The target's only tryptophan lies on a strand at the site our nanobody covers, a patch where strands, loops and a short helical stretch meet. The target is a LexA family protein from Gammaproteobacteria, possibly just one domain of it. All structures and changes in binding here are computed, and none has been checked by measurement.

Target: RTRPSTSCVRAAGLSMINAGINDGAILVVDRSLTARHGSIVVALVDGEFTVKILHTYPELLLMPSNPAYKPIRVNPESLEIWGVVTFALNQFSHVHAR

Starting nanobody: EVQLVESGGGLVQAGDSLRLSCTASGRTRGLAIAAWFRQAPGKEREFVSVIRLEDGSTDYADSVRGRFSISADSAKNTVYLQMNSLKPEDTAVYYCAVNQFDPGPNSRISEMYRHWGQGTQVTVSS

Modelled complex:
Amino acid sequence: RTRPSTSCVRAAGLSMINAGINDGAILVVDRSLTARHGSIVVALVDGEFTVKILHTYPELLLMPSNPAYKPIRVNPESLEIWGVVTFALNQFSHVHAR
Amino acid sequence: EVQLVESGGGLVQAGDSLRLSCTASGRTRGLAIAAWFRQAPGKEREFVSVIRLEDGSTDYADSVRGRFSISADSAKNTVYLQMNSLKPEDTAVYYCAVNQFDPGPNSRISEMYRHWGQGTQVTVSS
Repeated sequence: RTRPSTSCVRAAGLSMINAGINDGAILVVDRSLTARHGSIVVALVDGEFTVKILHTYPELLLMPSNPAYKPIRVNPESLEIWGVVTFALNQFSHVHAR
Repeated sequence: EVQLVESGGGLVQAGDSLRLSCTASGRTRGLAIAAWFRQAPGKEREFVSVIRLEDGSTDYADSVRGRFSISADSAKNTVYLQMNSLKPEDTAVYYCAVNQFDPGPNSRISEMYRHWGQGTQVTVSS
């Protein structure tokens, strides 16, 4: 039985703010999409989930979209791609409620 | 984890054909790319061919271009390497490798691949 490939997760932190992903945003994640250079991914690195931009060259990095944060160097053995982020839903209920 | 099992190797004569298979099991969701590498005794593992699983695009080492063909059957989680016009210099252990991400320009680099099979021997006699 095929299950839907799309899941929702909540973003935490500010490392992706320049990609339009606010703290607390709901991420729509497609677990069947191919991750490639430039994909925004939900990844598991050393047992911890993170949301970053995957860079595969010149070296393998998980890149923030916020200059206040540093890239994370990873190697293939420690990197698991959980899914590719397709949409971010930022909450504006305190401004645009109703 | 992903487990990979290669099969289809054997002893053949120069000019013969063989088809290798690589079947993936376990956590196979999101596999993006599959490749074949080979290693002759005393030599370094070398790139043979790669296929991108999303769009089916392929690439080949110059030494096999025009003779080998890589393909995939996603319903069976299986990648194939059709090897035609085999030469004694094709003698090696052939390994399949896969990733959950596409390394792009680095897809020929063996160190970019997380999951590997145990290999299948191909021996081409003259």

Numbering is sequential along each chain, with no antibody scheme applied. Each variant is built on and compared with the best design so far, the reference, which changes only when a variant beats it.

We begin with Q100→F in CDR3, where the glutamine only grazes target A35, E80 and I81. Grafting it onto the reference loosens the predicted grip. The model cannot place the variant reliably, so we can only suspect that the ring is too bulky or too nonpolar here.

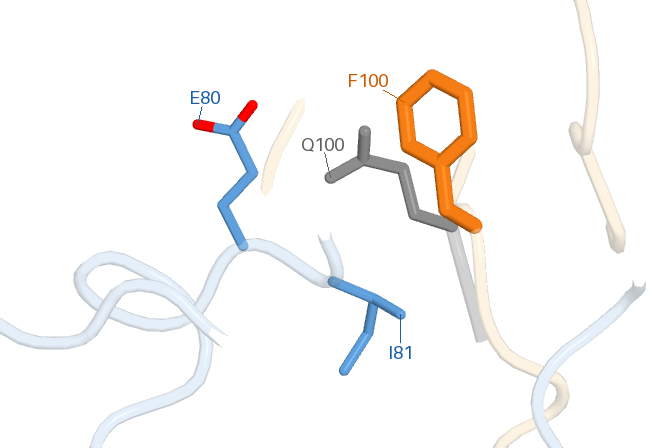
Q100→F near target E80 and I81, with the old side chain gray, the new one orange and target residues blue. The close-ups each come from a single predicted structure, whose polar contacts are dashed; the text counts only contacts that most of the models share.

N106→F replaces a CDR3 asparagine that hydrogen-bonds to the backbone of target T56. Relative to the reference, this makes a poorer predicted binder. No dependable pose emerges, but a phenylalanine side chain cannot make that bond, which may be the cost.

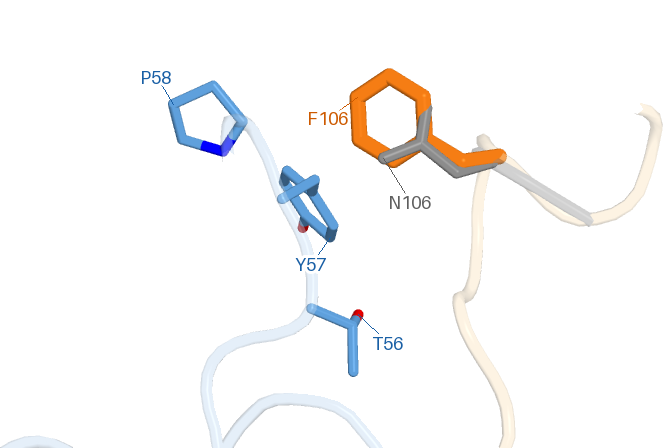
N106→F, laid onto the reference pose, beside target T56, Y57 and P58.

E54→H and F101→T come together. In CDR2, E54 hydrogen-bonds to target T34 and forms a salt bridge with R36; in CDR3, F101 nestles against target A35, L54, T56, L60, L79 and I81. With both mutations, the binder is expected to hold less firmly. Its placement is uncertain, and either the lost charge or the lost ring could be responsible.

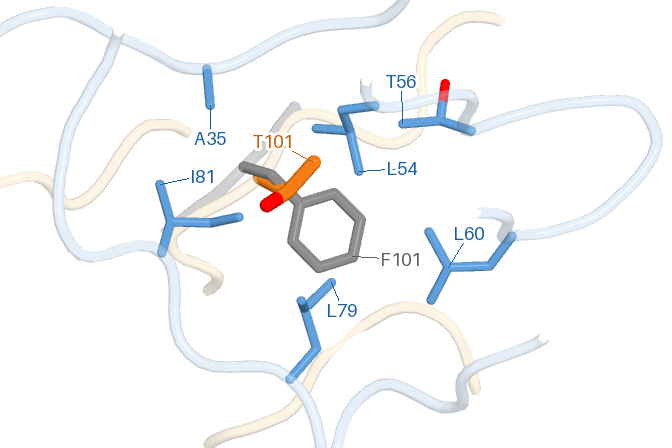
F101→T, laid onto the reference pose, among target A35, L54, T56, L60, L79 and I81.

R29→S shortens a CDR1 arginine that just brushes target R31. The predicted grip stays about the same. Serine brushes R31 too, suggesting that the arginine contributes little and that removing its charge is not enough to help.

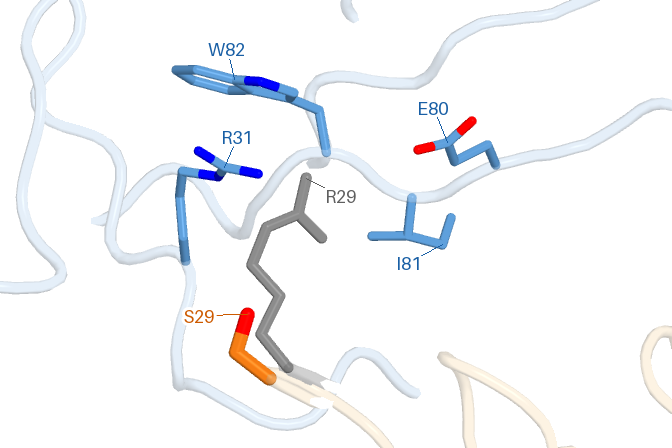
R29→S with target R31, E80, I81 and W82.

F101→I alters only the phenylalanine in the largely hydrophobic pocket around target L54, L60, L79 and I81. The result is a poorer predicted binder, with no trustworthy pose. Isoleucine is still hydrophobic, so the ring's size and flat shape probably matter.

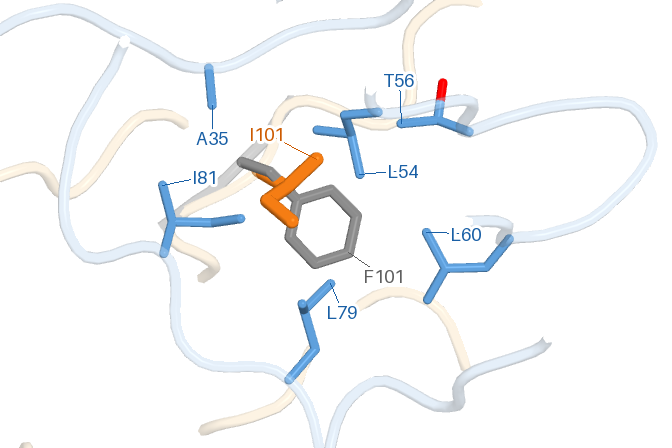
F101→I, laid onto the reference pose, among target A35, L54, T56, L60, L79 and I81.

Q100→Y returns to the glutamine lying lightly against target A35, E80 and I81. With tyrosine, the modelled hold is less firm. Again the pose is unresolved; adding a hydroxyl does not seem to make a six-membered ring acceptable.

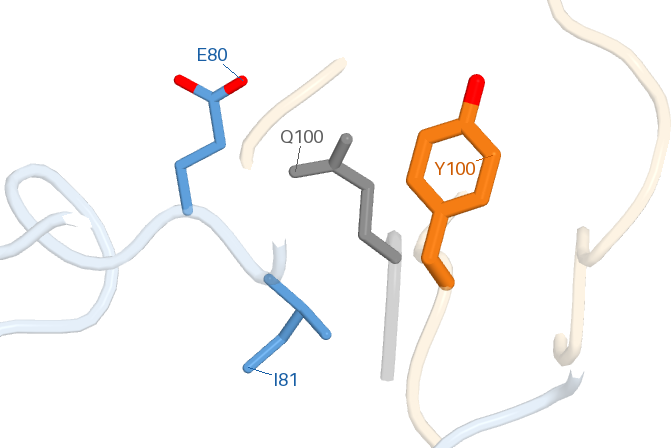
Q100→Y near target E80 and I81.

P105→L replaces the CDR3 proline resting on target Y57. Grafting it in loosens the predicted grip and leaves the docking uncertain. Proline sits well against aromatic rings and restrains its own backbone, and leucine may sacrifice either advantage.

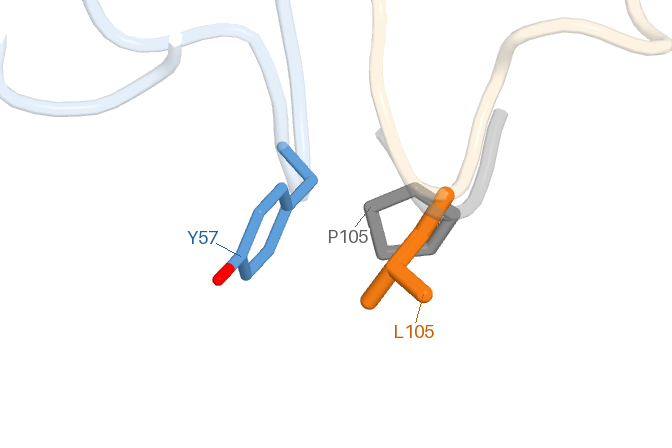
P105→L beside target Y57.

R29→V and Q100→V change residues with only glancing contacts, the first to target R31 and the second to A35, E80 and I81. Together they make a poorer predicted binder. Without a reliable pose or either mutation alone, we cannot say which valine is responsible.

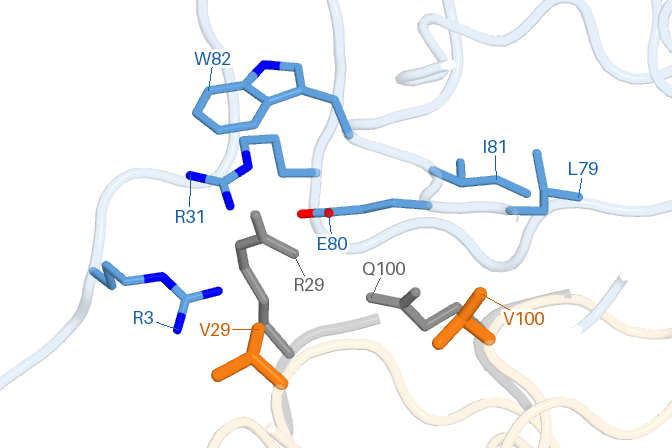
R29→V and Q100→V with target R3, R31, L79, E80, I81 and W82.

R29→L puts a longer hydrophobic side chain in place of the arginine skimming target R31. With it, the binder is predicted to hold more firmly, and this becomes the reference. L29 lies against R31 and S32, and the binder's Q100 gains a hydrogen bond to the backbone of target I81. Since serine made no difference, the gain probably comes from leucine's packing more than from shedding a charge.

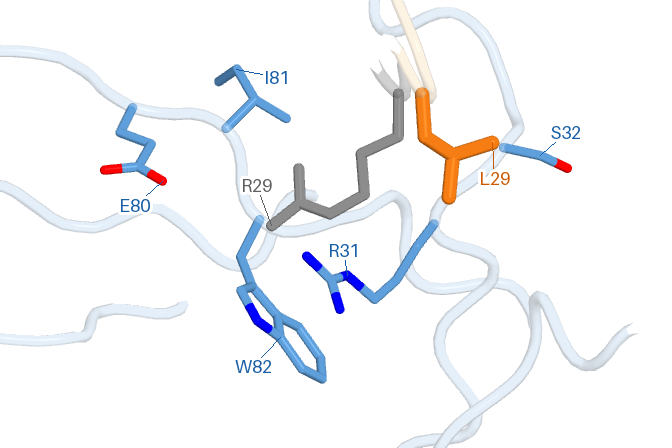
R29→L with target R31, S32, E80, I81 and W82.

A32→K and R114→N are paired next. In CDR1, A32 sits against target T34; in CDR3, R114 lies along target P76 and E77 and hydrogen-bonds to their backbones and that of L79. Grafting in the pair loosens the computed grip, and no convincing pose remains. Lysine may crowd T34, or asparagine may fall short of those backbone groups.

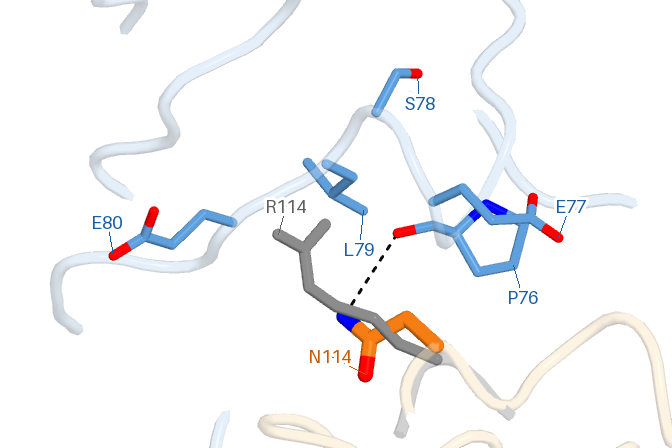
R114→N beside target P76, E77, S78, L79 and E80.

F101→V puts a small branched residue where the ring meets target A35, L54, T56, L60, L79 and I81. It makes a far poorer predicted binder. The model finds no settled pose, but as with isoleucine, and perhaps threonine, an underfilled pocket is the likely explanation.

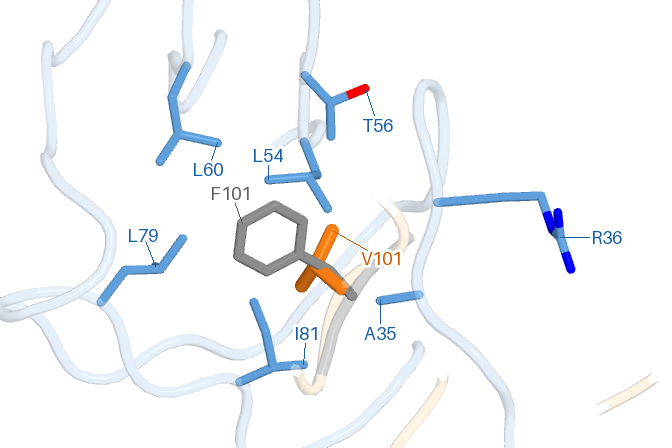
F101→V, laid onto the reference pose, among target A35, R36, L54, T56, L60, L79 and I81.

E54→D and R114→K both conserve charge, at the salt bridge to target R36 and the backbone contacts with P76, E77 and L79, respectively. With the pair, the predicted hold is firmer, and both enter the reference. D54 keeps the salt bridge. K114 still lies along P76 and E77 but hydrogen-bonds only to L79, while the binder's R27 loses a backbone bond to target I81. These contacts do not explain the gain, and neither mutation can take the credit alone.

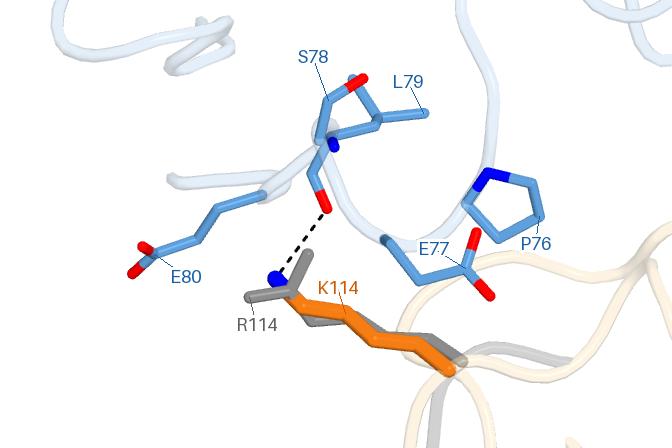
R114→K beside target P76, E77, S78, L79 and E80.

Q100→H replaces a glutamine that now rests on target I81 and hydrogen-bonds to its backbone. Grafting it in improves the predicted grip, so it is carried forward. H100 itself only grazes A35 and I81, but the binder's R27 gains hydrogen bonds to the backbones of target I81 and W82. A compact polar ring may let R27 settle where phenylalanine and tyrosine did not, although those were tried in an earlier background.

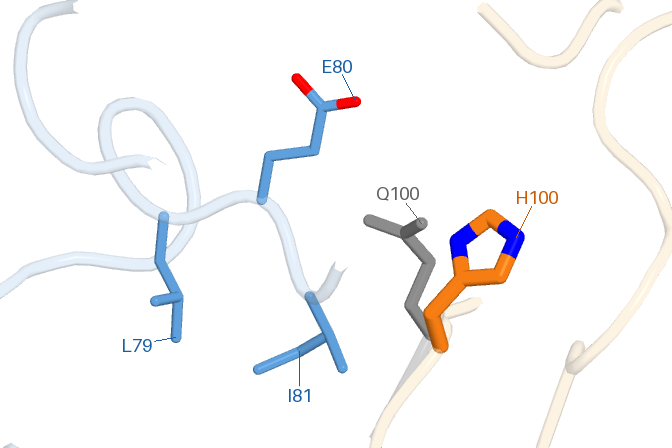
Q100→H near target L79, E80 and I81.

D54→L removes the binder aspartate that touches target T34 and pairs with R36. This makes a poorer predicted binder. The leucine finds no lasting contact, and the binder's L29 slips off target R31. New backbone bonds, from H100 to target A35 and from K114 to target P76 and E77, apparently cannot make up for the lost salt bridge.

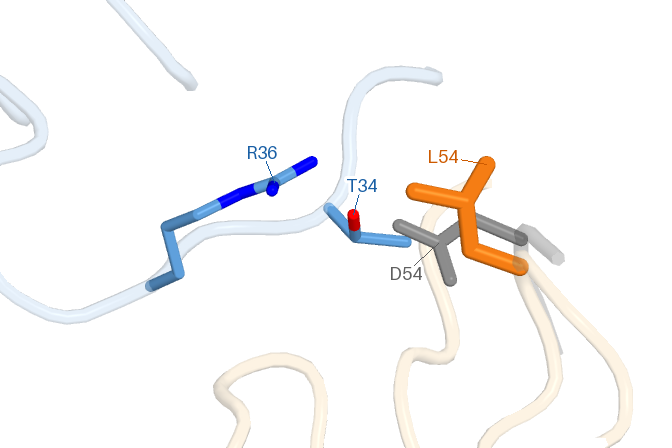
D54→L near target T34 and R36.

E111→S trims a CDR3 glutamate that scarcely reaches target P76. With serine, the binder is expected to hold more firmly, and the mutation joins the reference. The contact stays just as marginal and offers no explanation. Removing a negative charge in the general vicinity of target E77 might help, but that is conjecture.

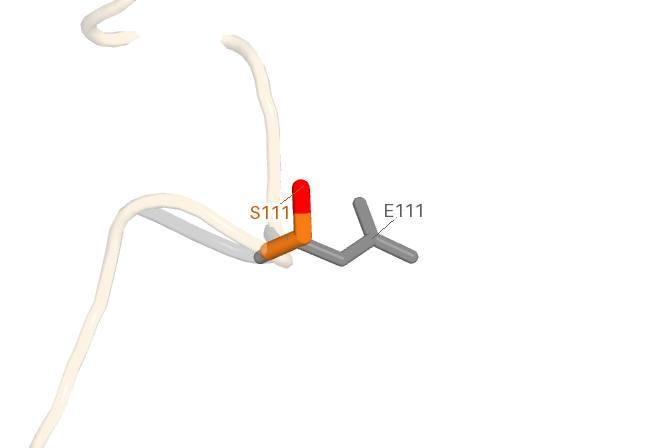
E111→S, with no target residue close enough to be drawn.

D102→K reverses the charge of a CDR3 residue that now forms a salt bridge with target R36 and a main-chain hydrogen bond with A35. Grafting it in greatly loosens the predicted grip. The main-chain bond survives, but the salt bridge goes, and lysine probably repels R36. H100 and K114 gain the same backbone bonds as with D54→L, while K114 stops packing against target E77.

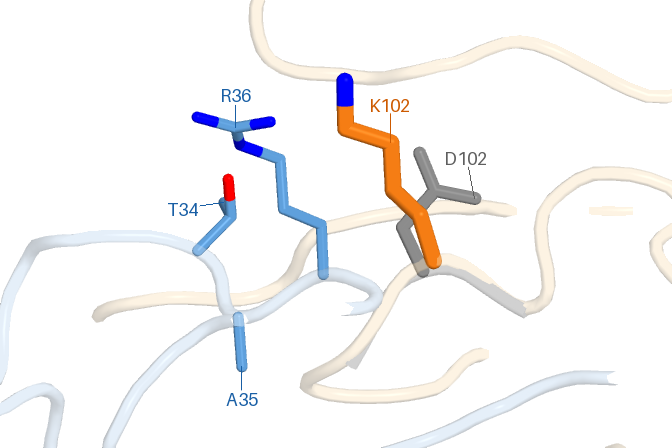
D102→K near target T34, A35 and R36.

Y113→M replaces a CDR3 tyrosine in only fleeting contact with target P76. It makes a far poorer predicted binder. Methionine has no steady contact, the binder's N106 loses its bond to target T56, and its R108 gains one to the backbone of target P58. Such remote changes suggest that the tyrosine supports the shape of CDR3.

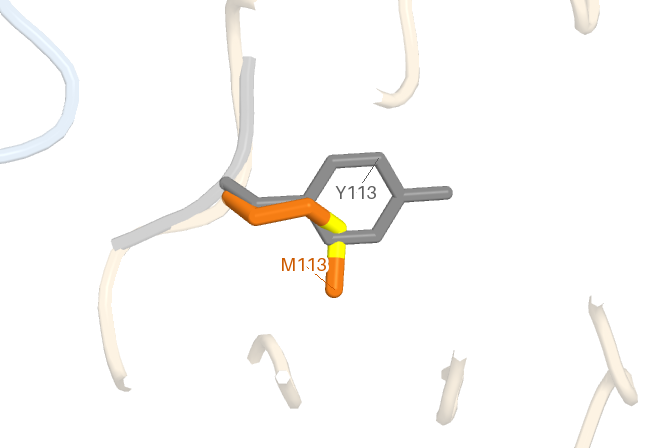
Y113→M, with no target residue close enough to be drawn.

The best design overall is therefore the E111→S variant, which also carries R29→L, E54→D, Q100→H and R114→K. It is predicted to bind far better than the starting nanobody, and its interface is modelled with confidence.

Final nanobody: EVQLVESGGGLVQAGDSLRLSCTASGRTLGLAIAAWFRQAPGKEREFVSVIRLDDGSTDYADSVRGRFSISADSAKNTVYLQMNSLKPEDTAVYYCAVNHFDPGPNSRISSMYKHWGQGTQVTVSS

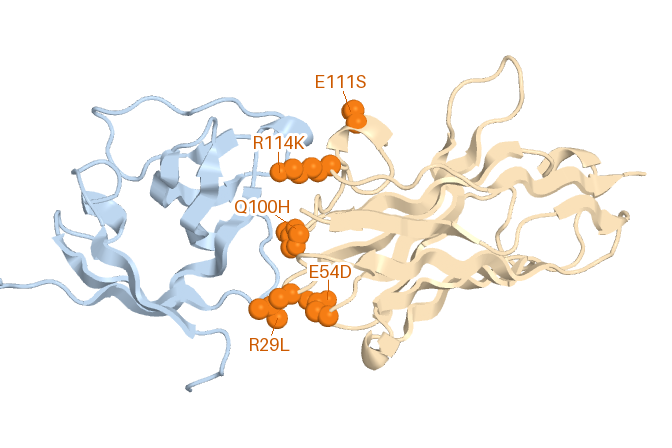
The whole final complex, with the target pale blue, the binder pale orange and side chains that differ from the start as orange spheres.

For this target, the predictions favor a phenylalanine at binder position 101, filling the pocket of target A35, L54, T56, L60, L79 and I81, and acidic residues at binder positions 54 and 102 facing target R36. Around that core, they favor keeping the binder's P105 against target Y57 and N106 bonded to the T56 backbone, with leucine at 29 against target R31 and S32. Histidine at 100 suits a design in which the binder's R27 pairs with target E80 and bonds to the backbones of I81 and W82. Lysine at 114, tested only alongside aspartate at 54, fits along target P76, E77 and L79, and serine is preferred to glutamate at 111.

The predictions disfavor smaller aliphatic residues at 101, phenylalanine or tyrosine at 100, and removing or reversing the charges facing target R36. They also argue for keeping the binder's Y113, which appears to matter far more than its slight contact with the target suggests.